# Editing a nanobody against a Shewanella CheW-like domain-containing protein

The target, a CheW-like domain-containing protein from Shewanella: MIKSMLTKVINLEPRYLGLISVDMDLDAERIIIMDRISGSILNNTLRPQSGISKTIVSKNYTTLNNIIVGIVDDNMTYNCKFIDGIQAELVDANTVDISQ

The starting nanobody, numbered sequentially along its chain: EVQLQASGGGLVQAGGSLRLSCAASGRTISRAAVAWFRQAPGKEREFVTAILRSDGSTSYTDSVKGRFTISRDNAKNTVYLEMNSLKPEDTAVYYCATNDPFGVVPYRNPQSYDYWGQGTQVTVSS

Predicted starting complex, target first:
Amino acid sequence: MIKSMLTKVINLEPRYLGLISVDMDLDAERIIIMDRISGSILNNTLRPQSGISKTIVSKNYTTLNNIIVGIVDDNMTYNCKFIDGIQAELVDANTVDISQ
Amino acid sequence: EVQLQASGGGLVQAGGSLRLSCAASGRTISRAAVAWFRQAPGKEREFVTAILRSDGSTSYTDSVKGRFTISRDNAKNTVYLEMNSLKPEDTAVYYCATNDPFGVVPYRNPQSYDYWGQGTQVTVSS
């Protein structure tokens, strides 16, 4: 019974999300991620110490190229840089590694 | 202009090993993310692994974790992919890709990379 119930829970209903995994420039100070169509901000945070930003978004972004990813320089030494048309990676919420 | 040259593919029996190379010219790649993607016949190009900028962090797709190892030799301006315990499912054309060292790289997304090497064929027989 217990083994059967654990197997059922583990195997039957994964929760799917979108993941955006970003390698930031060493000089980048802030990451901004937004919906290309609505302009909604999905992430706006300082560079993590590792320089690797991981953002969870709706799974709807895993079938669309609707994400803009950019970096900005809070001391305004350099111009911002953006890339658009990004699609999130489909991930299982139960197993995804979001460490930064 | 950056040029990438992928090499080292071939035919190997299941359980075997191969080492792929991605040699860069025109610019150093020591401060750039470098990724390997693969494309099997009739399928879309998929992420395999990446080695990230100067911190050297690595990321692997789940199906190759523990079997494949990415590394970088800055003196040779080259990235390597050591492939061990190869399976027929690993059969594909393997591409290396990189971007400018400045900016943002959604590193698992092929659309993020501006510079692509020619593919090298890996065929794993049963």

All structures and binding outcomes here were predicted by computer, and none came from an experiment.

## L52M/D55T/V104L

The L52M/D55T/V104L mutant was predicted to bind more weakly than its parent, the starting design. In the parent's CDR2, Leu52 rested against target Asp23 and Ile52, while Asp55 grazed target Ser50 and Ile52. In CDR3, Val104 sat on the target's hydrophobic Val69, Ile71 and Ile83. Longer side chains may have fitted poorly, but the mutant could not be placed reliably, so the cause stayed open.

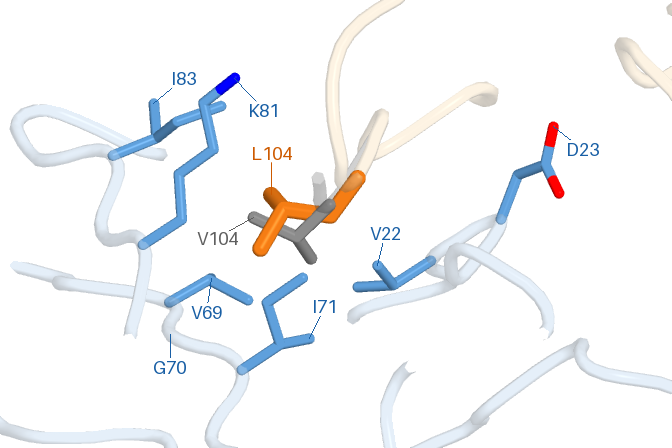
V104L near target Val69, Ile71 and Ile83, with the old side chain gray, the new one orange and target residues blue. In every panel, a dashed line is a polar contact in that particular model; the text follows the consensus of the predictions, so the two can differ.

## N109Q

I'd call N109Q neutral for predicted binding. Asn109 in CDR3 lay against target Ile86 and hydrogen-bonded to the backbone of target Gln87. Glutamine, the same amide on a longer stalk, kept the bond but lost the packing. The edit was not kept.

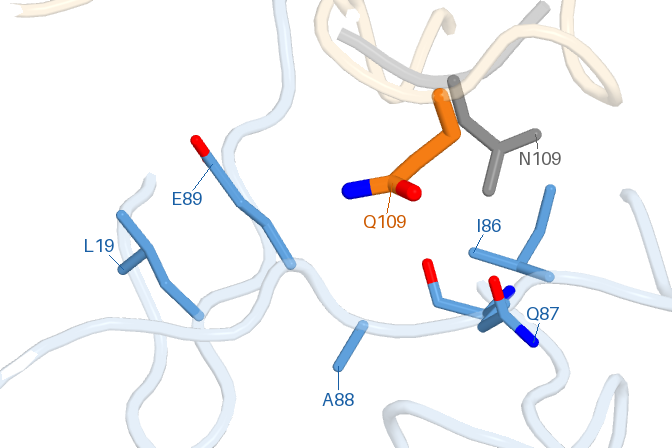
N109Q beside target Ile86, Gln87 and Glu89.

## P106A

The binder carrying P106A outperformed the parent in predicted binding and replaced it. Pro106 in CDR3 had nestled against target Val22, Val69, Ile83 and Ile86, whereas alanine only brushed Ser21, Val22 and Ile86. Binder Gly103 also lost its backbone hydrogen bond to target Asp25. These losses did not explain the gain, though removing proline's rigid ring may have relieved strain in the loop.

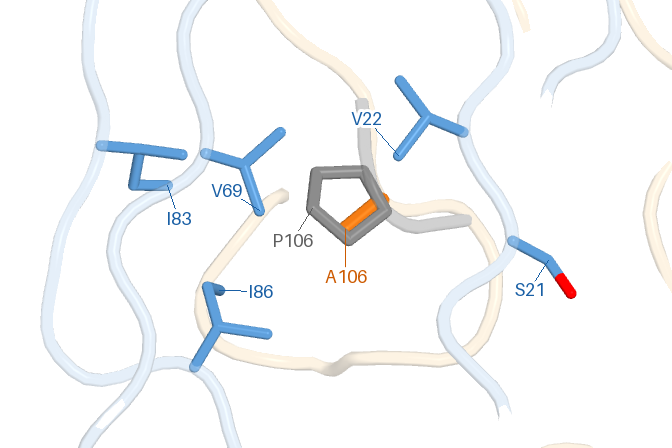
P106A among target Ser21, Val22, Val69, Ile83 and Ile86.

## V104E/Y107N

So, V104E/Y107N versus the parent: the mutant was predicted to bind far more weakly, and had no dependable pose. Binder Val104 had contacted target Val69, Ile71, Lys81 and Ile83. Tyr107, also in CDR3, had paired backbones with target Ser21 and covered Ser21, Val22, Asp23 and Ile52. Putting a charge on a largely hydrophobic patch could have been costly, as could losing the broad aromatic ring.

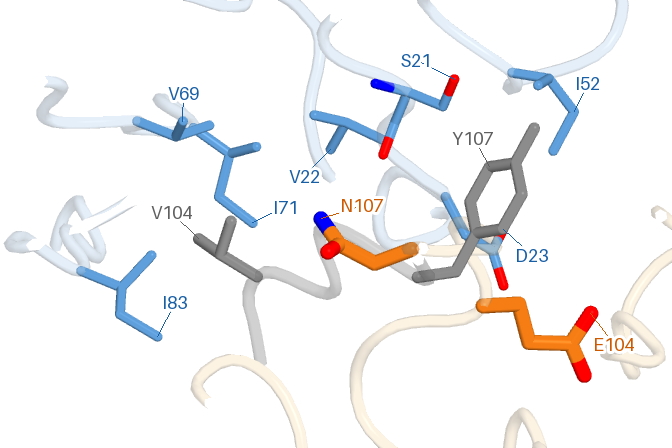
V104E/Y107N laid onto the parent's pose, near target Ser21, Ile52, Val69 and Ile71.

## A33T/S54R

I'd call A33T/S54R a predicted winner, and it became the parent. In CDR1, Ala33 had hardly reached target Asp23, but threonine's hydroxyl could hydrogen-bond to it. In CDR2, replacing Ser54 gave up hydrogen bonds to target Asp23 and Met24. The arginine instead lay along target Leu26, Ser50 and Gly51 and bonded to Ser50's backbone, despite the nearby positive charge of target Arg47. Either edit, or both, could have supplied the gain.

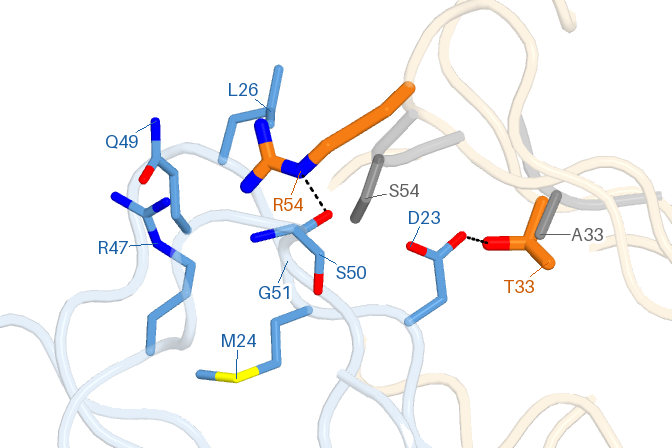
A33T/S54R with target Asp23, Leu26, Arg47 and Ser50.

## S112G

With S112G, the binder underperformed the parent in predicted binding. Ser112 in CDR3 had only skimmed target Ile83, and glycine made no lasting contact. So faint a contact hardly explained the drop, and added loop flexibility may have mattered more.

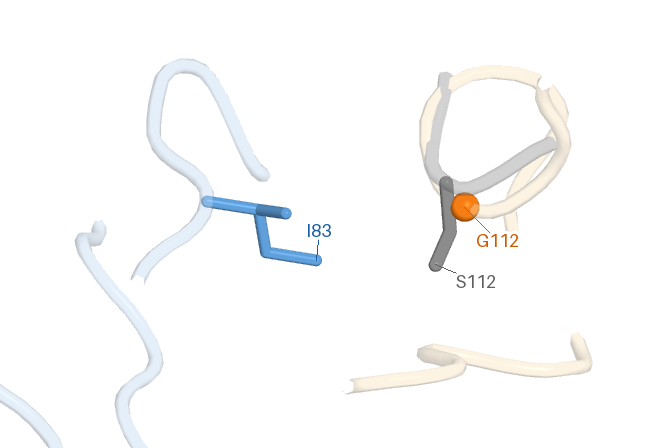
S112G next to target Ile83.

## P101W/Y107S

Against the parent, P101W/Y107S was expected to bind far more weakly. Pro101 in CDR3 had lightly touched target Asp25, while binder Tyr107 spanned target Ser21 to Asp23 and Ile52. No trustworthy pose emerged for the mutant. Serine could not have covered the same surface as tyrosine, although swapping a rigid proline for bulky tryptophan might also have disturbed the loop.

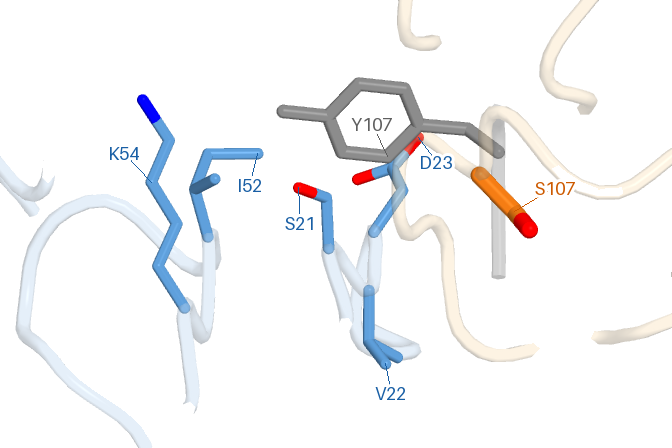
Y107S laid onto the parent's pose, by target Ser21, Val22, Asp23 and Ile52.

## T33S/A106P/Q111N

I'd call T33S/A106P/Q111N a heavy loser for predicted binding. Binder Ser33 kept the hydrogen bond to target Asp23. In CDR3, Asn111 retained glutamine's glancing contacts with target Asn65, Ile83 and Gly85, but not Ile86. Binder Pro106 regained its old hydrophobic contacts. Since alanine had beaten proline as a single edit, that reversal was the likeliest culprit, though the other edits could have contributed.

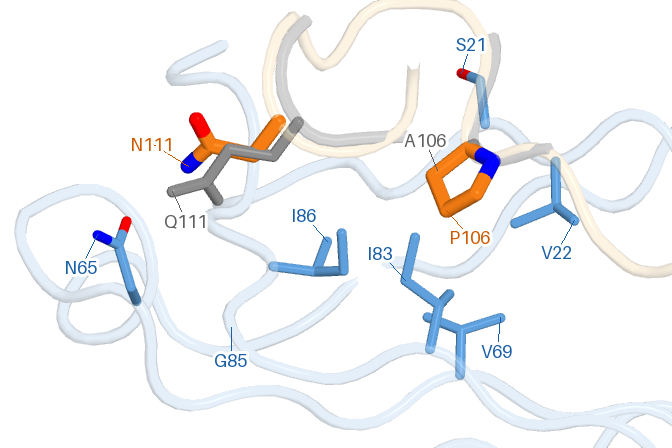
A106P and Q111N with target Val22, Asn65, Ile83 and Ile86.

## R54Y/Y107A

The binder carrying R54Y/Y107A fell far short of the parent in modelled binding. Its Tyr54 stayed against target Leu26 and Gly51, trading the hydrogen bond to Ser50 for bonds to the Met24 and Leu26 backbones. Binder Phe102 gained contacts with target Asp25, Asp27 and Ala28. Binder Ala107, however, lost tyrosine's packing and backbone bond and merely grazed target Ser21. That loss probably outweighed the additions.

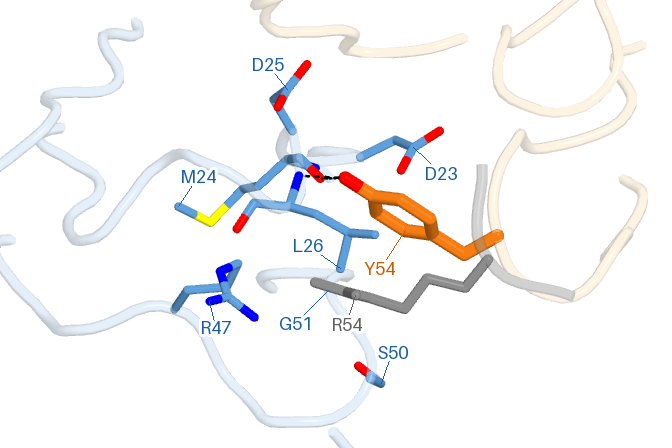
R54Y near target Met24, Leu26, Ser50 and Gly51.

## V104I/R108I/S112L

So, V104I/R108I/S112L versus the parent: predicted binding was far weaker, with no reliable placement on the target. In CDR3, Arg108 had formed a salt bridge with target Glu89, which isoleucine could not replace. The other edits enlarged binder Val104, on the hydrophobic patch, and Ser112, just within reach of target Ile83. Lost charge pairing and crowding were both plausible causes.

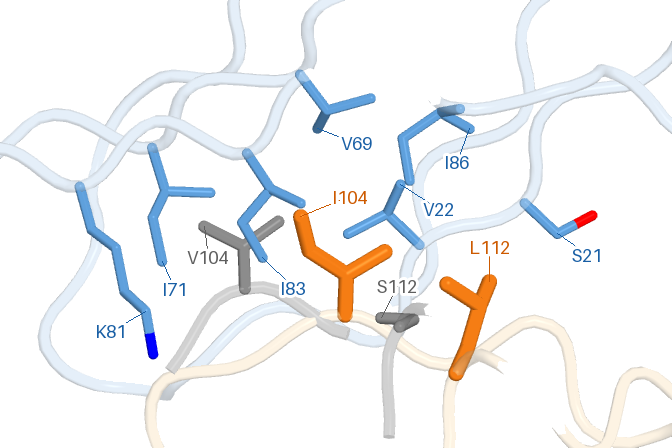
V104I and S112L with target Val69, Ile71, Ile83 and Ile86.

## V105S

I'd call V105S a draw for predicted binding, and the parent stayed. This CDR3 position held target Asp23 through a backbone-to-backbone hydrogen bond, which serine preserved. Serine also settled against Asp23, and binder Arg31 reached target Leu26. The swap was probably tolerated because the main chain did the work here.

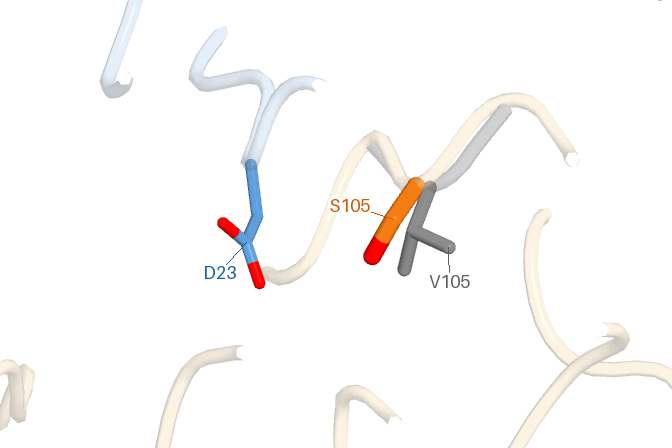
V105S beside target Asp23.

## L52F/R54K

The binder carrying L52F/R54K matched the parent in predicted binding and was not kept. Its Phe52 met target Asp23 and Ile52, as leucine had. Its Lys54 still touched target Ser50, but lost arginine's hydrogen bond there and the contacts with Leu26 and Gly51. New packing by binder Thr33, Arg53 and Val104 may have compensated.

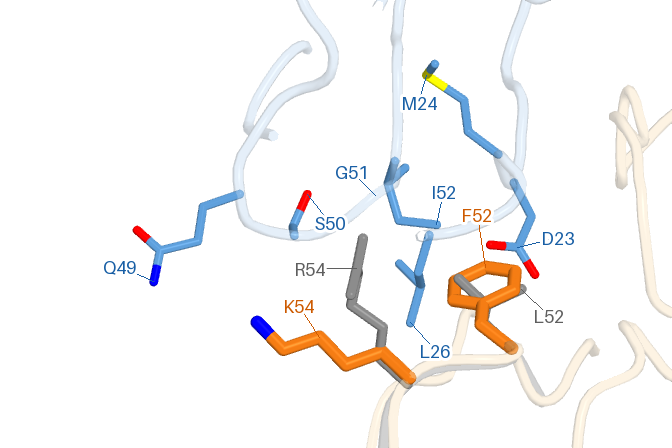
L52F/R54K with target Asp23, Leu26, Ser50 and Ile52.

## Y107V/S112D

Compared with the parent, Y107V/S112D was computed to bind far more weakly, and its pose was uncertain. Valine, though hydrophobic, lacked the reach that let binder Tyr107 cover target Ser21 to Asp23 and Ile52. Aspartate added a charge where binder Ser112 had brushed the target's nonpolar Ile83. Either could have hurt, but the recurring pattern pointed toward the tyrosine.

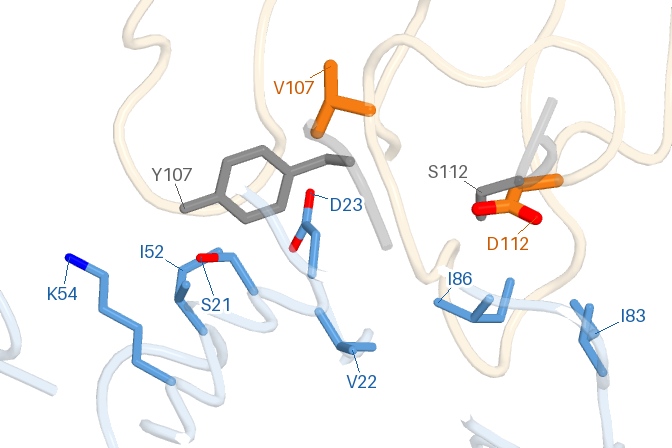
Y107V/S112D near target Ser21, Asp23, Ile52 and Ile83.

## N99G/Q111N

I'd call N99G/Q111N a winner for predicted binding, and both CDR3 edits were carried forward. Position 99 had no persistent target contact before or after. At 111, glutamine's loose touches gave way to an asparagine hydrogen bond with the backbone of target Gly85.

Elsewhere, binder Asp100 gained a salt bridge to target Lys81, binder Thr33 and Arg53 added packing, and binder Arg54 no longer sat close to target Arg47. Glycine may have let its neighbor Asp100 turn toward the lysine, but neither edit was tested alone.

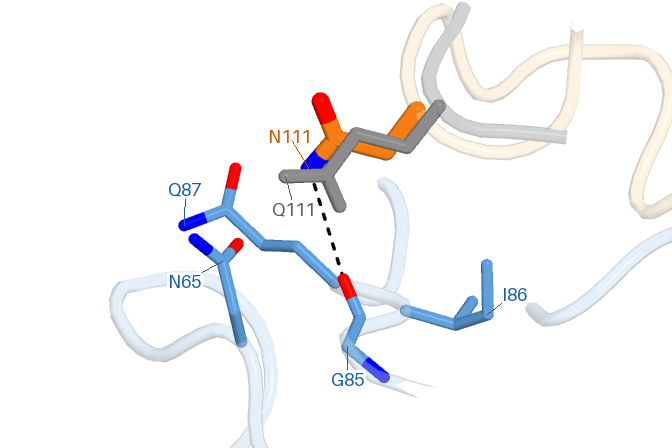
Q111N with target Asn65, Gly85 and Ile86.

## A106Y

With A106Y, the binder greatly underperformed the parent in predicted binding and could not be positioned with confidence. Its Ala106 had been tucked against target Ile86. As both proline and tyrosine fared worse than alanine, this spot seemed to suit a small side chain.

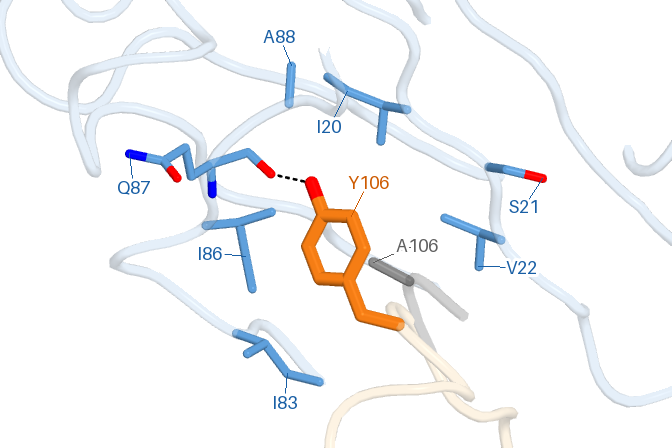
A106Y among target Ser21, Val22, Ile83 and Ile86.

## D100N/S112Q

So, D100N/S112Q versus the parent: predicted binding was weaker. Neutral Asn100 in the binder lost the salt bridge to target Lys81, while Gln112 leaned on target Ile86 more firmly than serine had. Binder Thr33 let go of target Asp23, and binder Arg53 lost its bond to target Met24's backbone. New salt bridges, from binder Arg54 and Lys65 to target Asp23 and Asp97 respectively, apparently did not make up the difference.

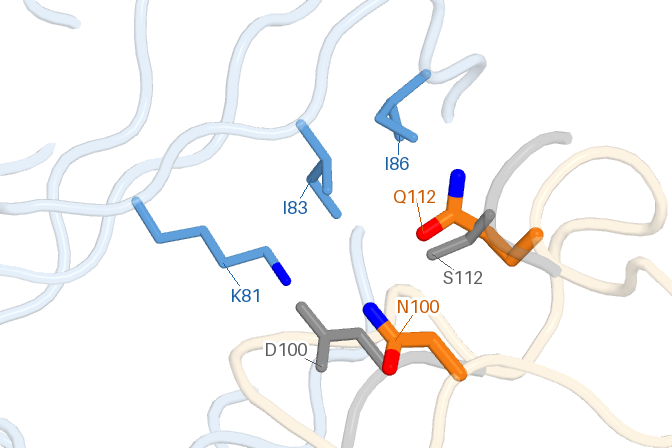
D100N/S112Q near target Lys81, Ile83 and Ile86.

## L52V/S112W

I'd call L52V/S112W a loser by a wide margin in predicted binding. Valine shortened binder Leu52, which had rested on target Asp23 and Ile52. Tryptophan put a large ring where binder Ser112 had skimmed target Ile83 and Ile86. A gap at one site or a clash at the other was possible, but there was no credible pose to tell them apart.

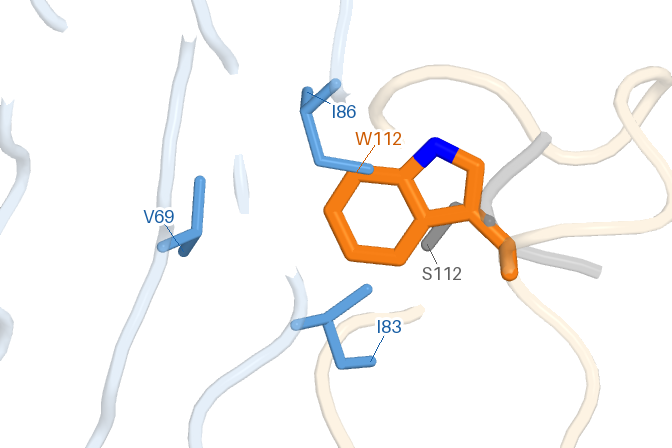
S112W beside target Val69, Ile83 and Ile86.

## V105S/N109Q/S112G

The binder carrying V105S/N109Q/S112G outperformed the parent in predicted binding and was kept. Its Ser105 preserved the backbone bond to target Asp23. Its Gln109 lost asparagine's hold on target Ile86 and Gln87, only grazing Gln87 to Glu89, and its Gly112 brushed target Ile83 and Ile86 as serine had. Binder Val104 gained contact with target Met24, while binder Arg53 and Phe102 lost hydrogen bonds.

These contacts did not account for the improvement. Singly, on earlier parents, V105S and N109Q had been neutral and S112G harmful, so their effects seemed to depend on each other or on the edits adopted since.

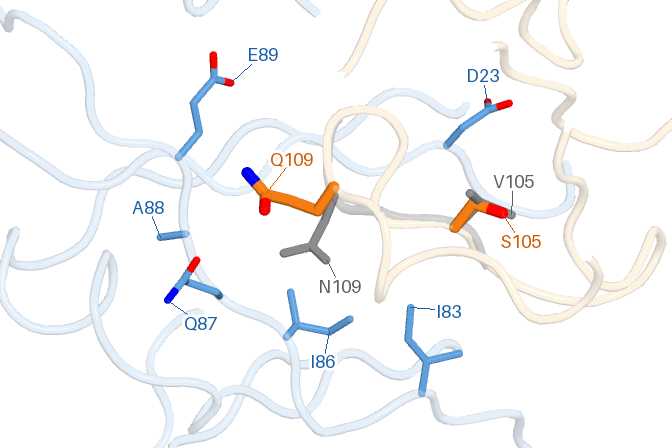
V105S and N109Q with target Asp23, Ile86, Gln87 and Glu89.

## P106A/A33T/S54R/N99G/Q111N/V105S/N109Q/S112G

The best design combined these edits. It had a confidently modelled interface and was predicted to bind far better than the starting nanobody.

Its sequence: EVQLQASGGGLVQAGGSLRLSCAASGRTISRATVAWFRQAPGKEREFVTAILRRDGSTSYTDSVKGRFTISRDNAKNTVYLEMNSLKPEDTAVYYCATGDPFGVSAYRQPNGYDYWGQGTQVTVSS

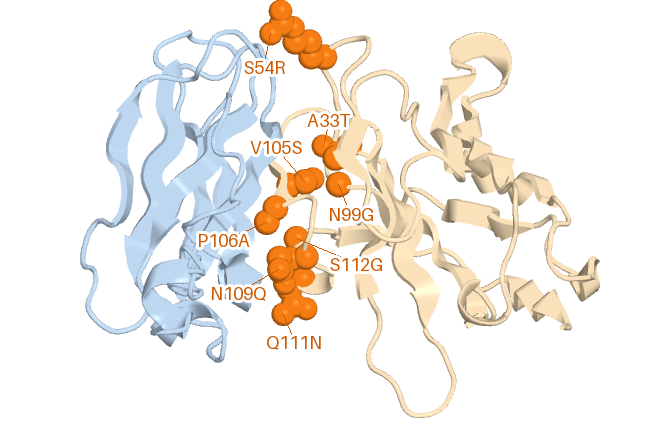
The whole final complex, with the target pale blue, the binder pale orange and side chains that differ from the start as orange spheres.

## What this target wants from a binder

The predictions favored a CDR3 that ran along the target's backbone, with binder Gly103, Ser105 and Tyr107 hydrogen-bonded to target Asp25, Asp23 and Ser21. Position 105 accepted valine or serine, while 106 did best as a small alanine. Binder Val104 supplied a compact hydrophobic group against target Ile71 and Ile83, and Tyr107 a broad aromatic face. Every mutant replacing either fared worse, though always alongside other edits.

Around that core, the models favored complementary charges: binder Arg31 with target Asp25 and Asp27, binder Arg53 with target Asp23, binder Arg108 with target Glu89, and binder Asp100 with target Lys81. The preferred binder also had a hydroxyl at 33 for target Asp23, a sizeable hydrophobic residue at 52, a long basic one at 54, and a short amide at 111 for target Gly85. Glycines at 99 and 112 succeeded only as parts of combinations.

The predictions argued against proline or a bulky ring at binder position 106 and, less directly, against removing Tyr107, enlarging or charging 104 and 112, or breaking the salt bridges at 100 and 108. Extra contacts alone were a poor guide, and the favored designs kept the backbone pairing at 105 and 107 with a small residue between them.